Fitting a Nanobody to a BRCT Domain-Containing Protein

The site posed a problem of mixed chemistry: a binder had to cover exposed hydrophobic side chains while accommodating the charges and backbone groups beside them. The target was a BRCT domain-containing protein from Lactobacillaceae, and the binder was a nanobody. All structures and binding effects described here came from computation, not from experiment.

Target sequence: MKRTGLQLLAFSNEIVLFTGTLTGYTRSEAQQLVLTAGGRVLNYCSSAVTLLVVGVIDKGLFEPPTTHKLTWALTHEIKIIGEAEFKQLIQNSY

Starting nanobody: EVQLLESGGGEVQPGGSLRLSCAASGFTSSNPLESWYRQAPGKQREWVSVIFSNGNTAYAESVKGRFTISRDNAKNTLYLQMSSLRAEDTAVYYCAKIDLNNTKPSDGSNMYWGQGTLVTVKP

Co-folded model of the target and the binder:
């Protein structure tokens, strides 16, 4: 992709999937922050996903749905970040 | 600087066993994902196994029951114990580590790769 002098928003060209529990945001708040920062969100594993954000995984949340999104992302070499990095990206956008 | 160094590859007969090691230096993370990948000749790289920060593990279906991932935090070393090896397991094996809480200063990524170690399963 060639930059032409336009400033890209933090999540421009990103399609974001979340798994686990974010401590600083509700799911709706986190998704809205992605949308406002130029991105899109999905609620399921798809080849269109570009970024997985992994929240806190409590021992009760290690059950298959959380593990499935994570192992799926590893299999497809989707970029994976934690909540601290997600927060940093949002803060640097504003 | 983070460096990952794989060892333990070699030639083995079908049904044999090998243990791969990945020694890390400079990698410190409170929230790592540590994994093995492999790439057979002429094929795309594929994920093999992961160990989570809490010790839970997961495996690709093609290796379940035959491969075991583990780590020794005191030695900062990741292992892959491979048994019941088959011809289709022939590949270069890579360790990879993801720091969920930080990115590399050099390129903004959070994933680190080793150089790989070759495993050959001979007929």
């Amino acid at each position: 992709m060639k930059r032409t002098g336009l400033q890209l928003l933090a999540f421009s060209n990103e399609i974001v999937l979340f798994t686990g529990t974010l401590t600083g945001y509700t799911r709706s708040e986190a998704q809205q922050l992605v949308l406002t920062a130029g991105g899109r969100v999905l609620n399921y594993c798809s080849s269109a996903v570009t970024l997985l954000v992994v929240g806190v995984i409590d021992k009760g949340l290690f059950e298959p749905p959380t593990t499935h999104k994570l192992t799926w992302a590893l299999t497809h070499e989707i970029k994976i970040i934690g909540e601290a990095e997600f927060k940093q990206l949002i803060q640097n956008s504003y | 600087e983070v460096q990952l160094l794989e060892s333990g590859g070699g030639e083995v007969q079908p049904g044999g066993s090998l243990r791969l090691s990945c020694a890390a230096s400079g990698f410190t993370s409170s929230n790592p994902l540590e994994s093995w990948y492999r790439q057979a000749p002429g094929k795309q790289r594929e994920w093999v196994s992961v160990i989570f920060s809490n010790g839970n593990t997961a495996y690709a279906e093609s290796v379940k029951g035959r491969f075991t991932i583990s780590r020794d935090n005191a030695k900062n070393t990741l292992y892959l114990q491979m048994s019941s090896l088959r011809a289709e397991d022939t590949a270069v094996y890579y360790c990879a580590k993801i720091d969920l809480n930080n990115t590399k200063p050099s390129d903004g990524s959070n994933m680190y790769w080793g150089q790989g170690t070759l495993v050959t399963v001979k007929p």

Residues were numbered sequentially along each chain, not by an antibody scheme. In the starting model, binder Leu33, Trp47, Val50 and Phe52 covered a target helix bearing Leu70 and Leu74. In the binder's framework, Tyr37 hydrogen-bonded to the backbone of target Leu74, and Arg45 formed a salt bridge with target Glu77. The third binding loop, CDR3, reached target Ile80 and Gly82. Each candidate carried swaps made in the best binder so far, called the current lead.

The first candidate carried p.Thr103Glu in CDR3, where threonine grazed target Glu85. It ranked about the same as the start, which remained the current lead. The glutamate found no lasting partner, although binder Phe52 gained contact with target Ile57. The added charge probably faced solvent, where it mattered little.

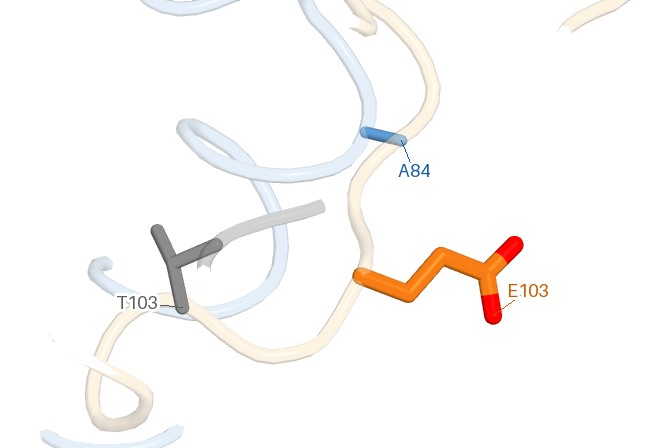
The p.Thr103Glu swap near target Ala84, with the old binder laid onto the new pose, the old side chain gray, the new one orange and the target residue blue. Only one of the repeated predictions is pictured each time, with dashes for its possible hydrogen bonds; a bond that most other predictions lack is treated as absent in the text.

Next, p.Asn56Asp in CDR2 was paired with p.Ile98Val in CDR3. The asparagine had no stable target contact, while the isoleucine rested against target Ile80. Predicted binding was much stronger, and this candidate became the current lead. Asp56 still had no steady partner, and Val98 only brushed Ile80. Elsewhere, binder Leu100 gained packing against target Val54, Asn102 a hydrogen bond to target Glu85, and the Ser106 backbone a hydrogen bond to target Lys79, while binder Trp47 left target Thr75. The smaller valine may have let CDR3 settle more closely, but neither swap was tested alone.

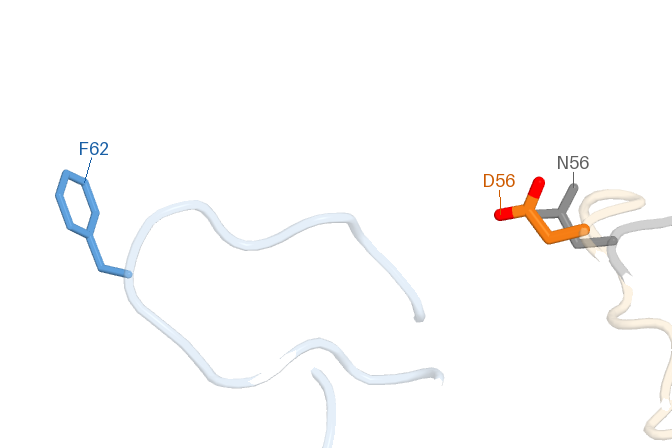
The p.Asn56Asp swap, shown with target Phe62.

The CDR3 swap p.Asp107Pro replaced an aspartate in light contact with target Lys79. The candidate outperformed the current lead in silico and took its place. Proline touched Lys79 just as lightly, and a hydrogen bond from binder Ser106 to that lysine was lost, so the contacts did not explain the gain. Proline restricts backbone rotation and may have favored the loop's bound shape.

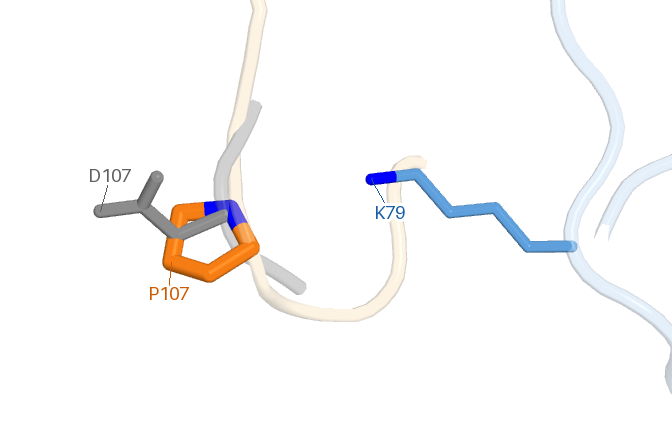
The p.Asp107Pro swap beside target Lys79.

In CDR1, p.Leu33Trp came with p.Ser35Gly. The leucine lay against target Leu70 and Ile80, and the serine skimmed target Leu74. This pair ranked far worse. No reliable bound arrangement emerged, so new contacts could not be assigned. Tryptophan might have crowded the interface, or glycine might have loosened its support.

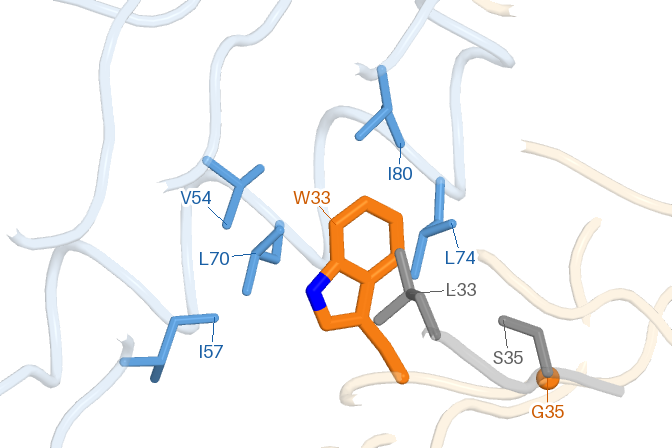
The p.Leu33Trp and p.Ser35Gly swaps with target Val54, Ile57, Leu70, Leu74 and Ile80.

Another candidate introduced p.Leu100Trp at the CDR3 leucine that sat against target Val54 and Gly82. It was predicted to bind far worse, and could not be placed on the target with confidence. Packing against glycine brings a side chain close to the main chain, which probably left too little room for an indole ring.

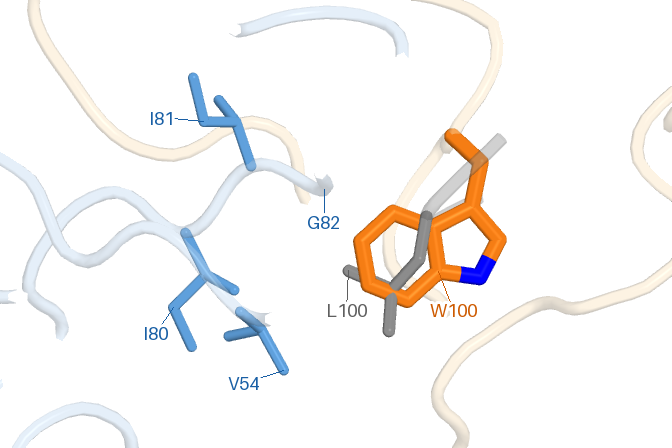
The p.Leu100Trp variant laid onto the earlier design's pose, with target Val54, Ile80, Ile81 and Gly82.

The neighboring swaps p.Thr103Val and p.Lys104Arg altered CDR3 where threonine lightly met target Ala84, Glu85 and Gln88, and lysine grazed Glu85. Together they were expected to hurt binding greatly. Val103 packed against Gln88, but binder Asn102 lost its hydrogen bonds to Glu85, and binder Pro105 came away from target Leu89. The new contact seemed to come at the cost of shifting the surrounding loop.

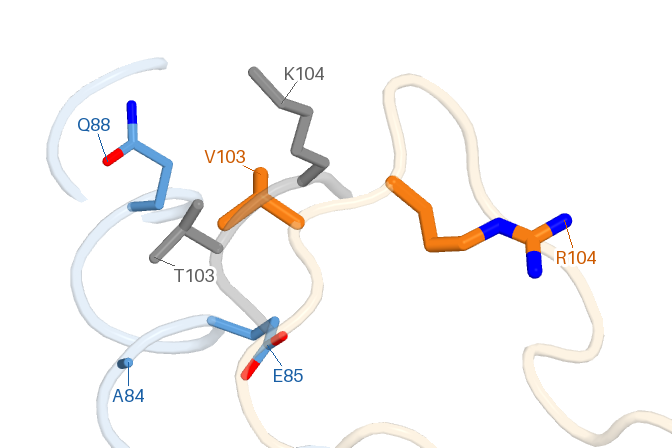
The p.Thr103Val and p.Lys104Arg swaps with target Ala84, Glu85 and Gln88.

Also in CDR3, p.Leu100Ile was combined with p.Pro105Leu. The leucine contacted target Val54 and Gly82, and the proline lay on target Gln88 and Leu89. Predicted binding was much weaker, with no dependable model of the complex. Isoleucine branches nearer the backbone than leucine, and removing proline frees a constrained backbone, so either change could have spoiled the fit.

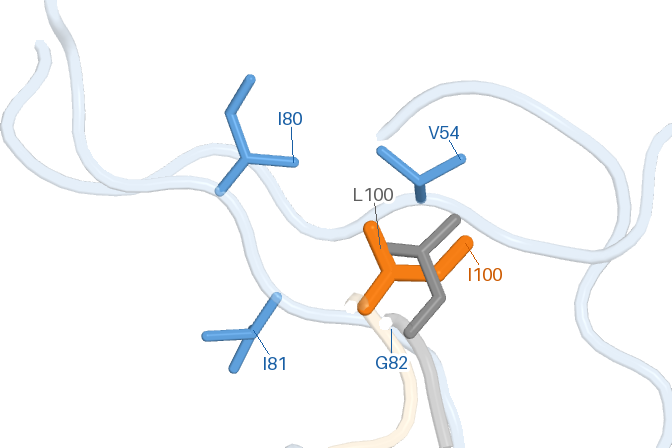
The p.Leu100Ile swap among target Val54, Ile80, Ile81 and Gly82.

The swap p.Ala58Val enlarged a CDR2 alanine that just reached target Thr67 and Thr71. The ranking was essentially unchanged, and alanine was retained. Valine did pack against both threonines, but covering this partly polar patch apparently offered little net benefit.

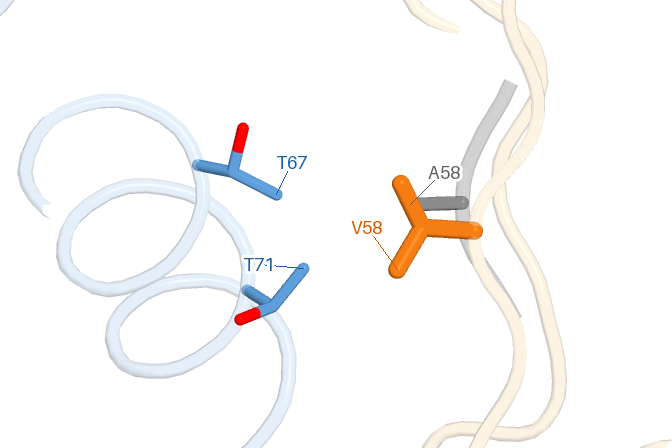
The p.Ala58Val swap beside target Thr67 and Thr71.

A further candidate combined p.Thr103Ser and p.Lys104Asn, at the CDR3 threonine that skimmed target Ala84, Glu85 and Gln88 and the lysine that brushed Glu85. It was predicted to bind about as well as the current lead and was not adopted. Serine settled against Ala84, while asparagine kept a faint contact with Glu85. Small polar residues seemed acceptable at this edge of the interface.

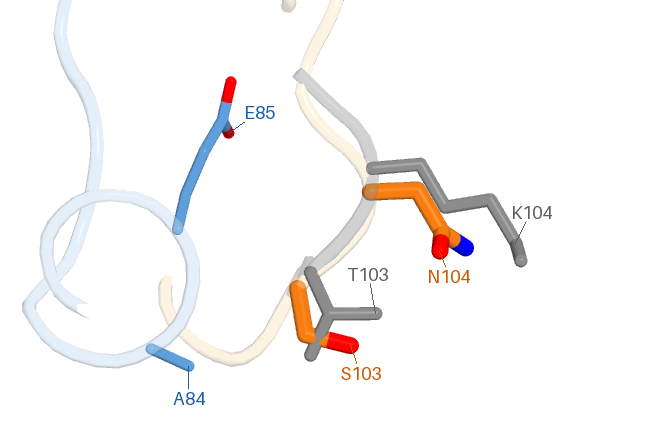
The p.Thr103Ser and p.Lys104Asn swaps with target Ala84 and Glu85.

Then p.Ser35Gly was tried alone, removing the CDR1 side chain that grazed target Leu74. It underperformed by a wide margin in silico. Glycine made no steady contact, binder Leu33 lost its packing against target Ile80, and binder Tyr37 lost its packing against target Glu77. Serine therefore probably helped position its neighbors. This swap could have accounted for the earlier result with p.Leu33Trp, leaving that tryptophan's own effect unknown.

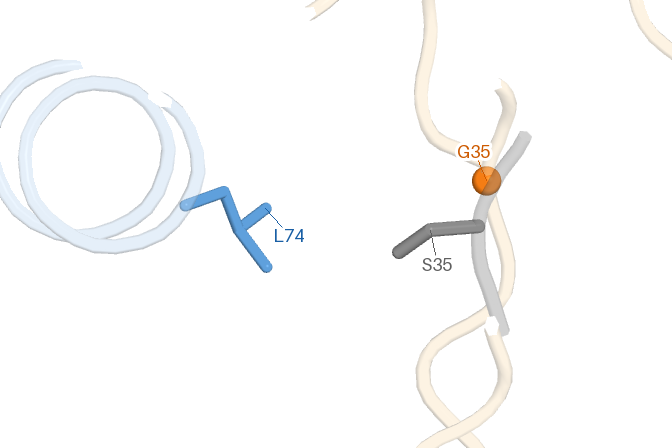
The p.Ser35Gly swap near target Leu74.

With p.Thr103Lys, a positive charge replaced the CDR3 threonine that lightly touched target Ala84, Glu85 and Gln88. The candidate ranked worse. Lysine kept the same marginal contacts and formed no salt bridge with Glu85, while binder Phe52 gained packing against target Thr67. These contacts left the decline unexplained, but showed that nearby opposite charges need not pair.

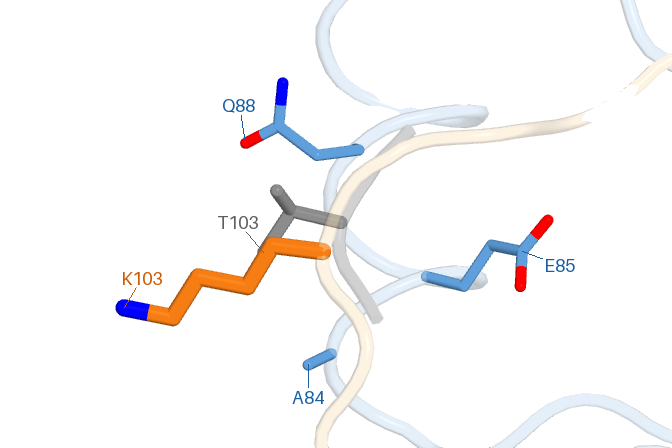
The p.Thr103Lys swap with target Ala84, Glu85 and Gln88.

The next candidate joined p.Val50Leu in CDR2 to p.Gly108Glu in CDR3. The valine pressed against target Leu74, and the glycine backbone hydrogen-bonded to target Lys79. Binding was predicted to be far weaker, and the nanobody's placement became uncertain. Leucine may have been too long for its space, or glutamate may have resisted a backbone shape available to glycine; the effects were not separated.

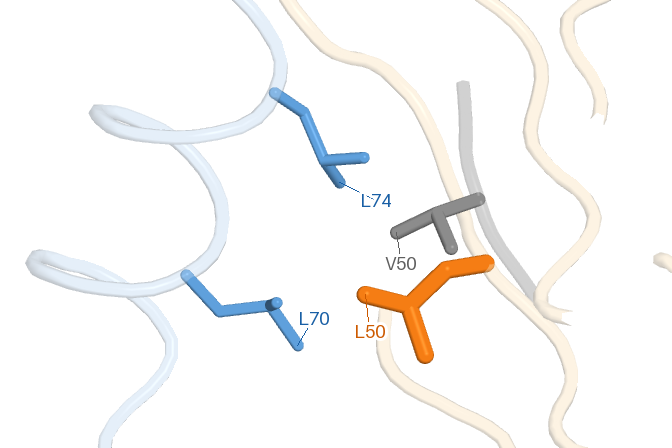
The p.Val50Leu swap beside target Leu70 and Leu74.

The swaps p.Leu33Ile and p.Asn102Pro followed. The CDR1 leucine contacted target Leu70 and Ile80, while the CDR3 asparagine hydrogen-bonded to target Glu85, including a link between their backbones. This candidate ranked far below the current lead. Ile33 packed against target Leu74 instead, and Pro102 merely brushed Glu85. Proline lacks both a backbone amide hydrogen and a polar side chain, which plausibly explained the missing bonds, though the altered CDR1 packing could also have contributed.

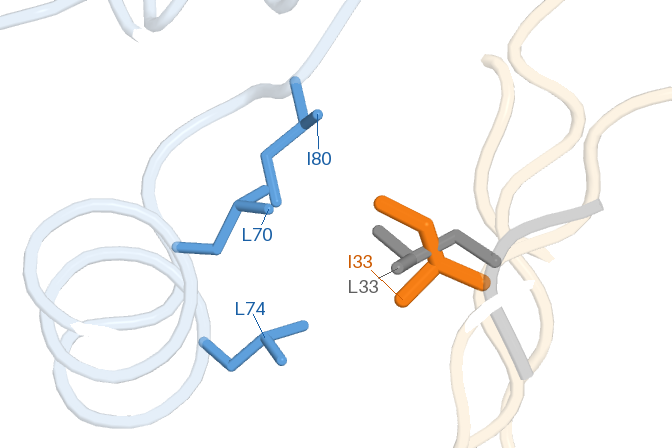
The p.Leu33Ile swap with target Leu70, Leu74 and Ile80.

In another pairing, p.Phe52Leu accompanied p.Asn102Pro. The CDR2 phenylalanine rested on target Ile57 and Leu70, and the asparagine was bonded to target Glu85. The combination was predicted to bind worse. Leu52 preserved the ring's contacts and binder Leu100 gained target Ile81, but Pro102 again gave up the hydrogen bonds to Glu85. That made proline the likelier cause.

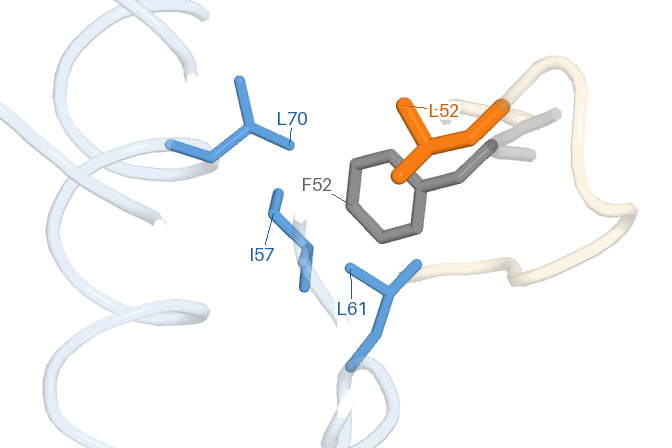
The p.Phe52Leu swap with target Ile57, Leu61 and Leu70.

The single swap p.Phe52Trp enlarged the CDR2 ring that lay against target Ile57 and Leu70. In silico, it underperformed severely. Tryptophan kept those partners and added target Thr67, yet the backbone of binder Ser106 lost its hydrogen bond to target Lys79. Extra bulk here may have shifted the nanobody enough to disturb CDR3.

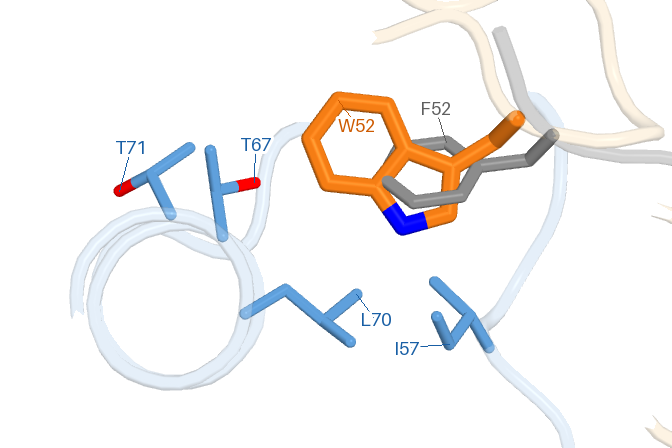
The p.Phe52Trp swap with target Ile57, Thr67, Leu70 and Thr71.

The candidate bearing p.Leu100His changed the CDR3 leucine seated on target Val54 and Gly82. It ranked far worse and gave no trustworthy bound structure. Histidine is flatter and more polar than leucine. Taken with the tryptophan and isoleucine candidates, the result suggested a spot sensitive to shape as well as hydrophobicity.

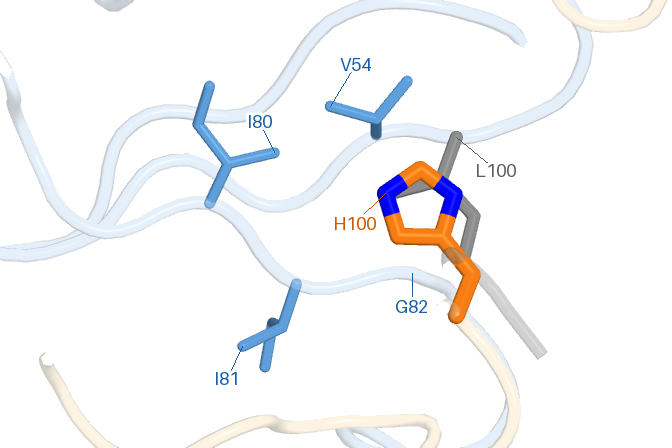
The p.Leu100His variant laid onto the earlier design's pose, with target Val54, Ile80, Ile81 and Gly82.

On its own, p.Lys104Arg replaced the CDR3 lysine that grazed target Glu85. Predicted binding hardly changed, and the current lead stood. Arginine kept both the charge and the slight contact. Its neutral effect pointed to valine, alone or in combination, as the probable difficulty in the earlier pairing with p.Thr103Val.

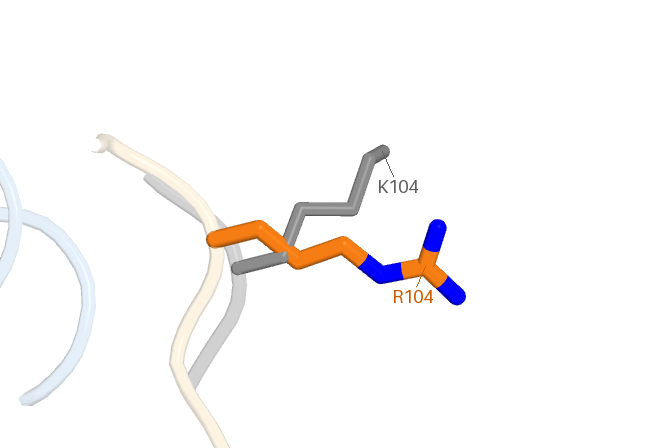
The p.Lys104Arg swap, with no target residue close enough to be drawn.

The swap p.Phe52Leu was also tested alone, at the CDR2 ring touching target Ile57 and Leu70. This candidate was predicted to bind better and became the current lead. Leucine kept the same partners, so contacts alone did not explain the gain. The order of leucine, then phenylalanine, then tryptophan suggested that less bulk fitted more comfortably. The result also implicated p.Asn102Pro in the decline seen when the two were paired.

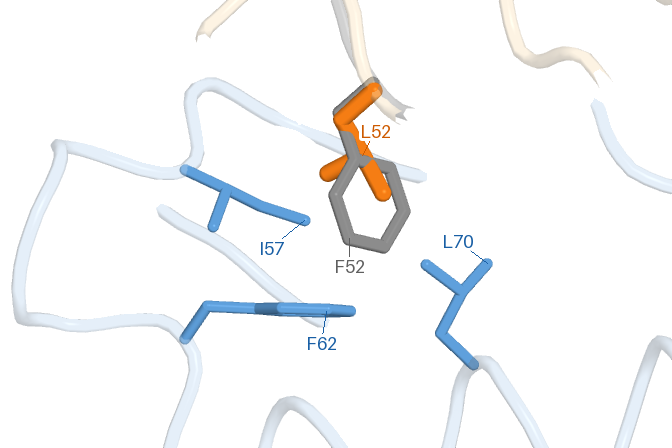
The p.Phe52Leu swap with target Ile57, Phe62 and Leu70.

That candidate was the best overall. It carried p.Phe52Leu, p.Asn56Asp, p.Ile98Val and p.Asp107Pro, ranked far better than the start, and had a confidently modelled interface.

Final nanobody: EVQLLESGGGEVQPGGSLRLSCAASGFTSSNPLESWYRQAPGKQREWVSVILSNGDTAYAESVKGRFTISRDNAKNTLYLQMSSLRAEDTAVYYCAKVDLNNTKPSPGSNMYWGQGTLVTVKP

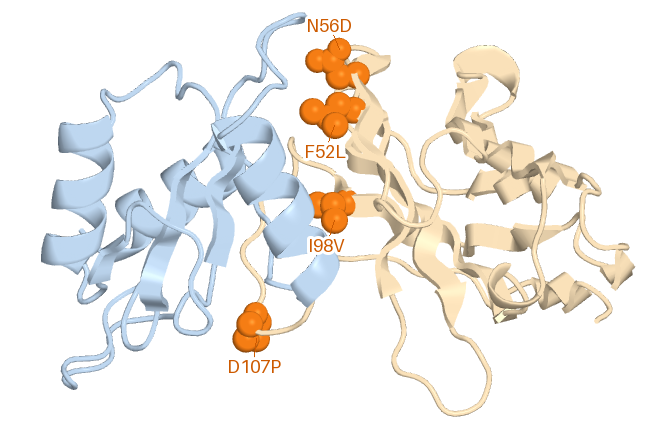
The final complex, with the target pale blue, the binder pale orange and side chains that differ from the start as orange spheres.

The predictions favored a binder that covered the target's hydrophobic surface with closely fitted side chains. Binder Leu33, Tyr37, Trp47 and Val50 surrounded target Leu74, with Ser35 as a likely support. Leucine was preferred at binder position 52, against target Ile57 and Leu70, and at position 100, against target Val54 and Gly82. Binder Pro105 covered target Glu85, Gln88 and Leu89. Polar links completed the interface: binder Arg45 paired with target Glu77, Asn102 bonded to target Glu85, the backbones of Ser106 and Gly108 held target Lys79, and Asn54 and Asn110 reached the target backbone at Ile57 and Ile80, respectively. Binder Pro107 was favored too, as were Asp56 and Val98 taken together.

Within the binder, the predictions argued against tryptophan at position 52, aromatic rings at 100, glycine at 35, proline at 102, and lysine or probably valine at 103. Swaps at 33, 50, 105 and 108 ranked poorly but were tested only in pairs, whereas 58 and 104 tolerated modest changes. Overall, the models favored moderately sized aliphatic packing and an intact set of CDR3 backbone hydrogen bonds over added bulk or extra contact at the edges.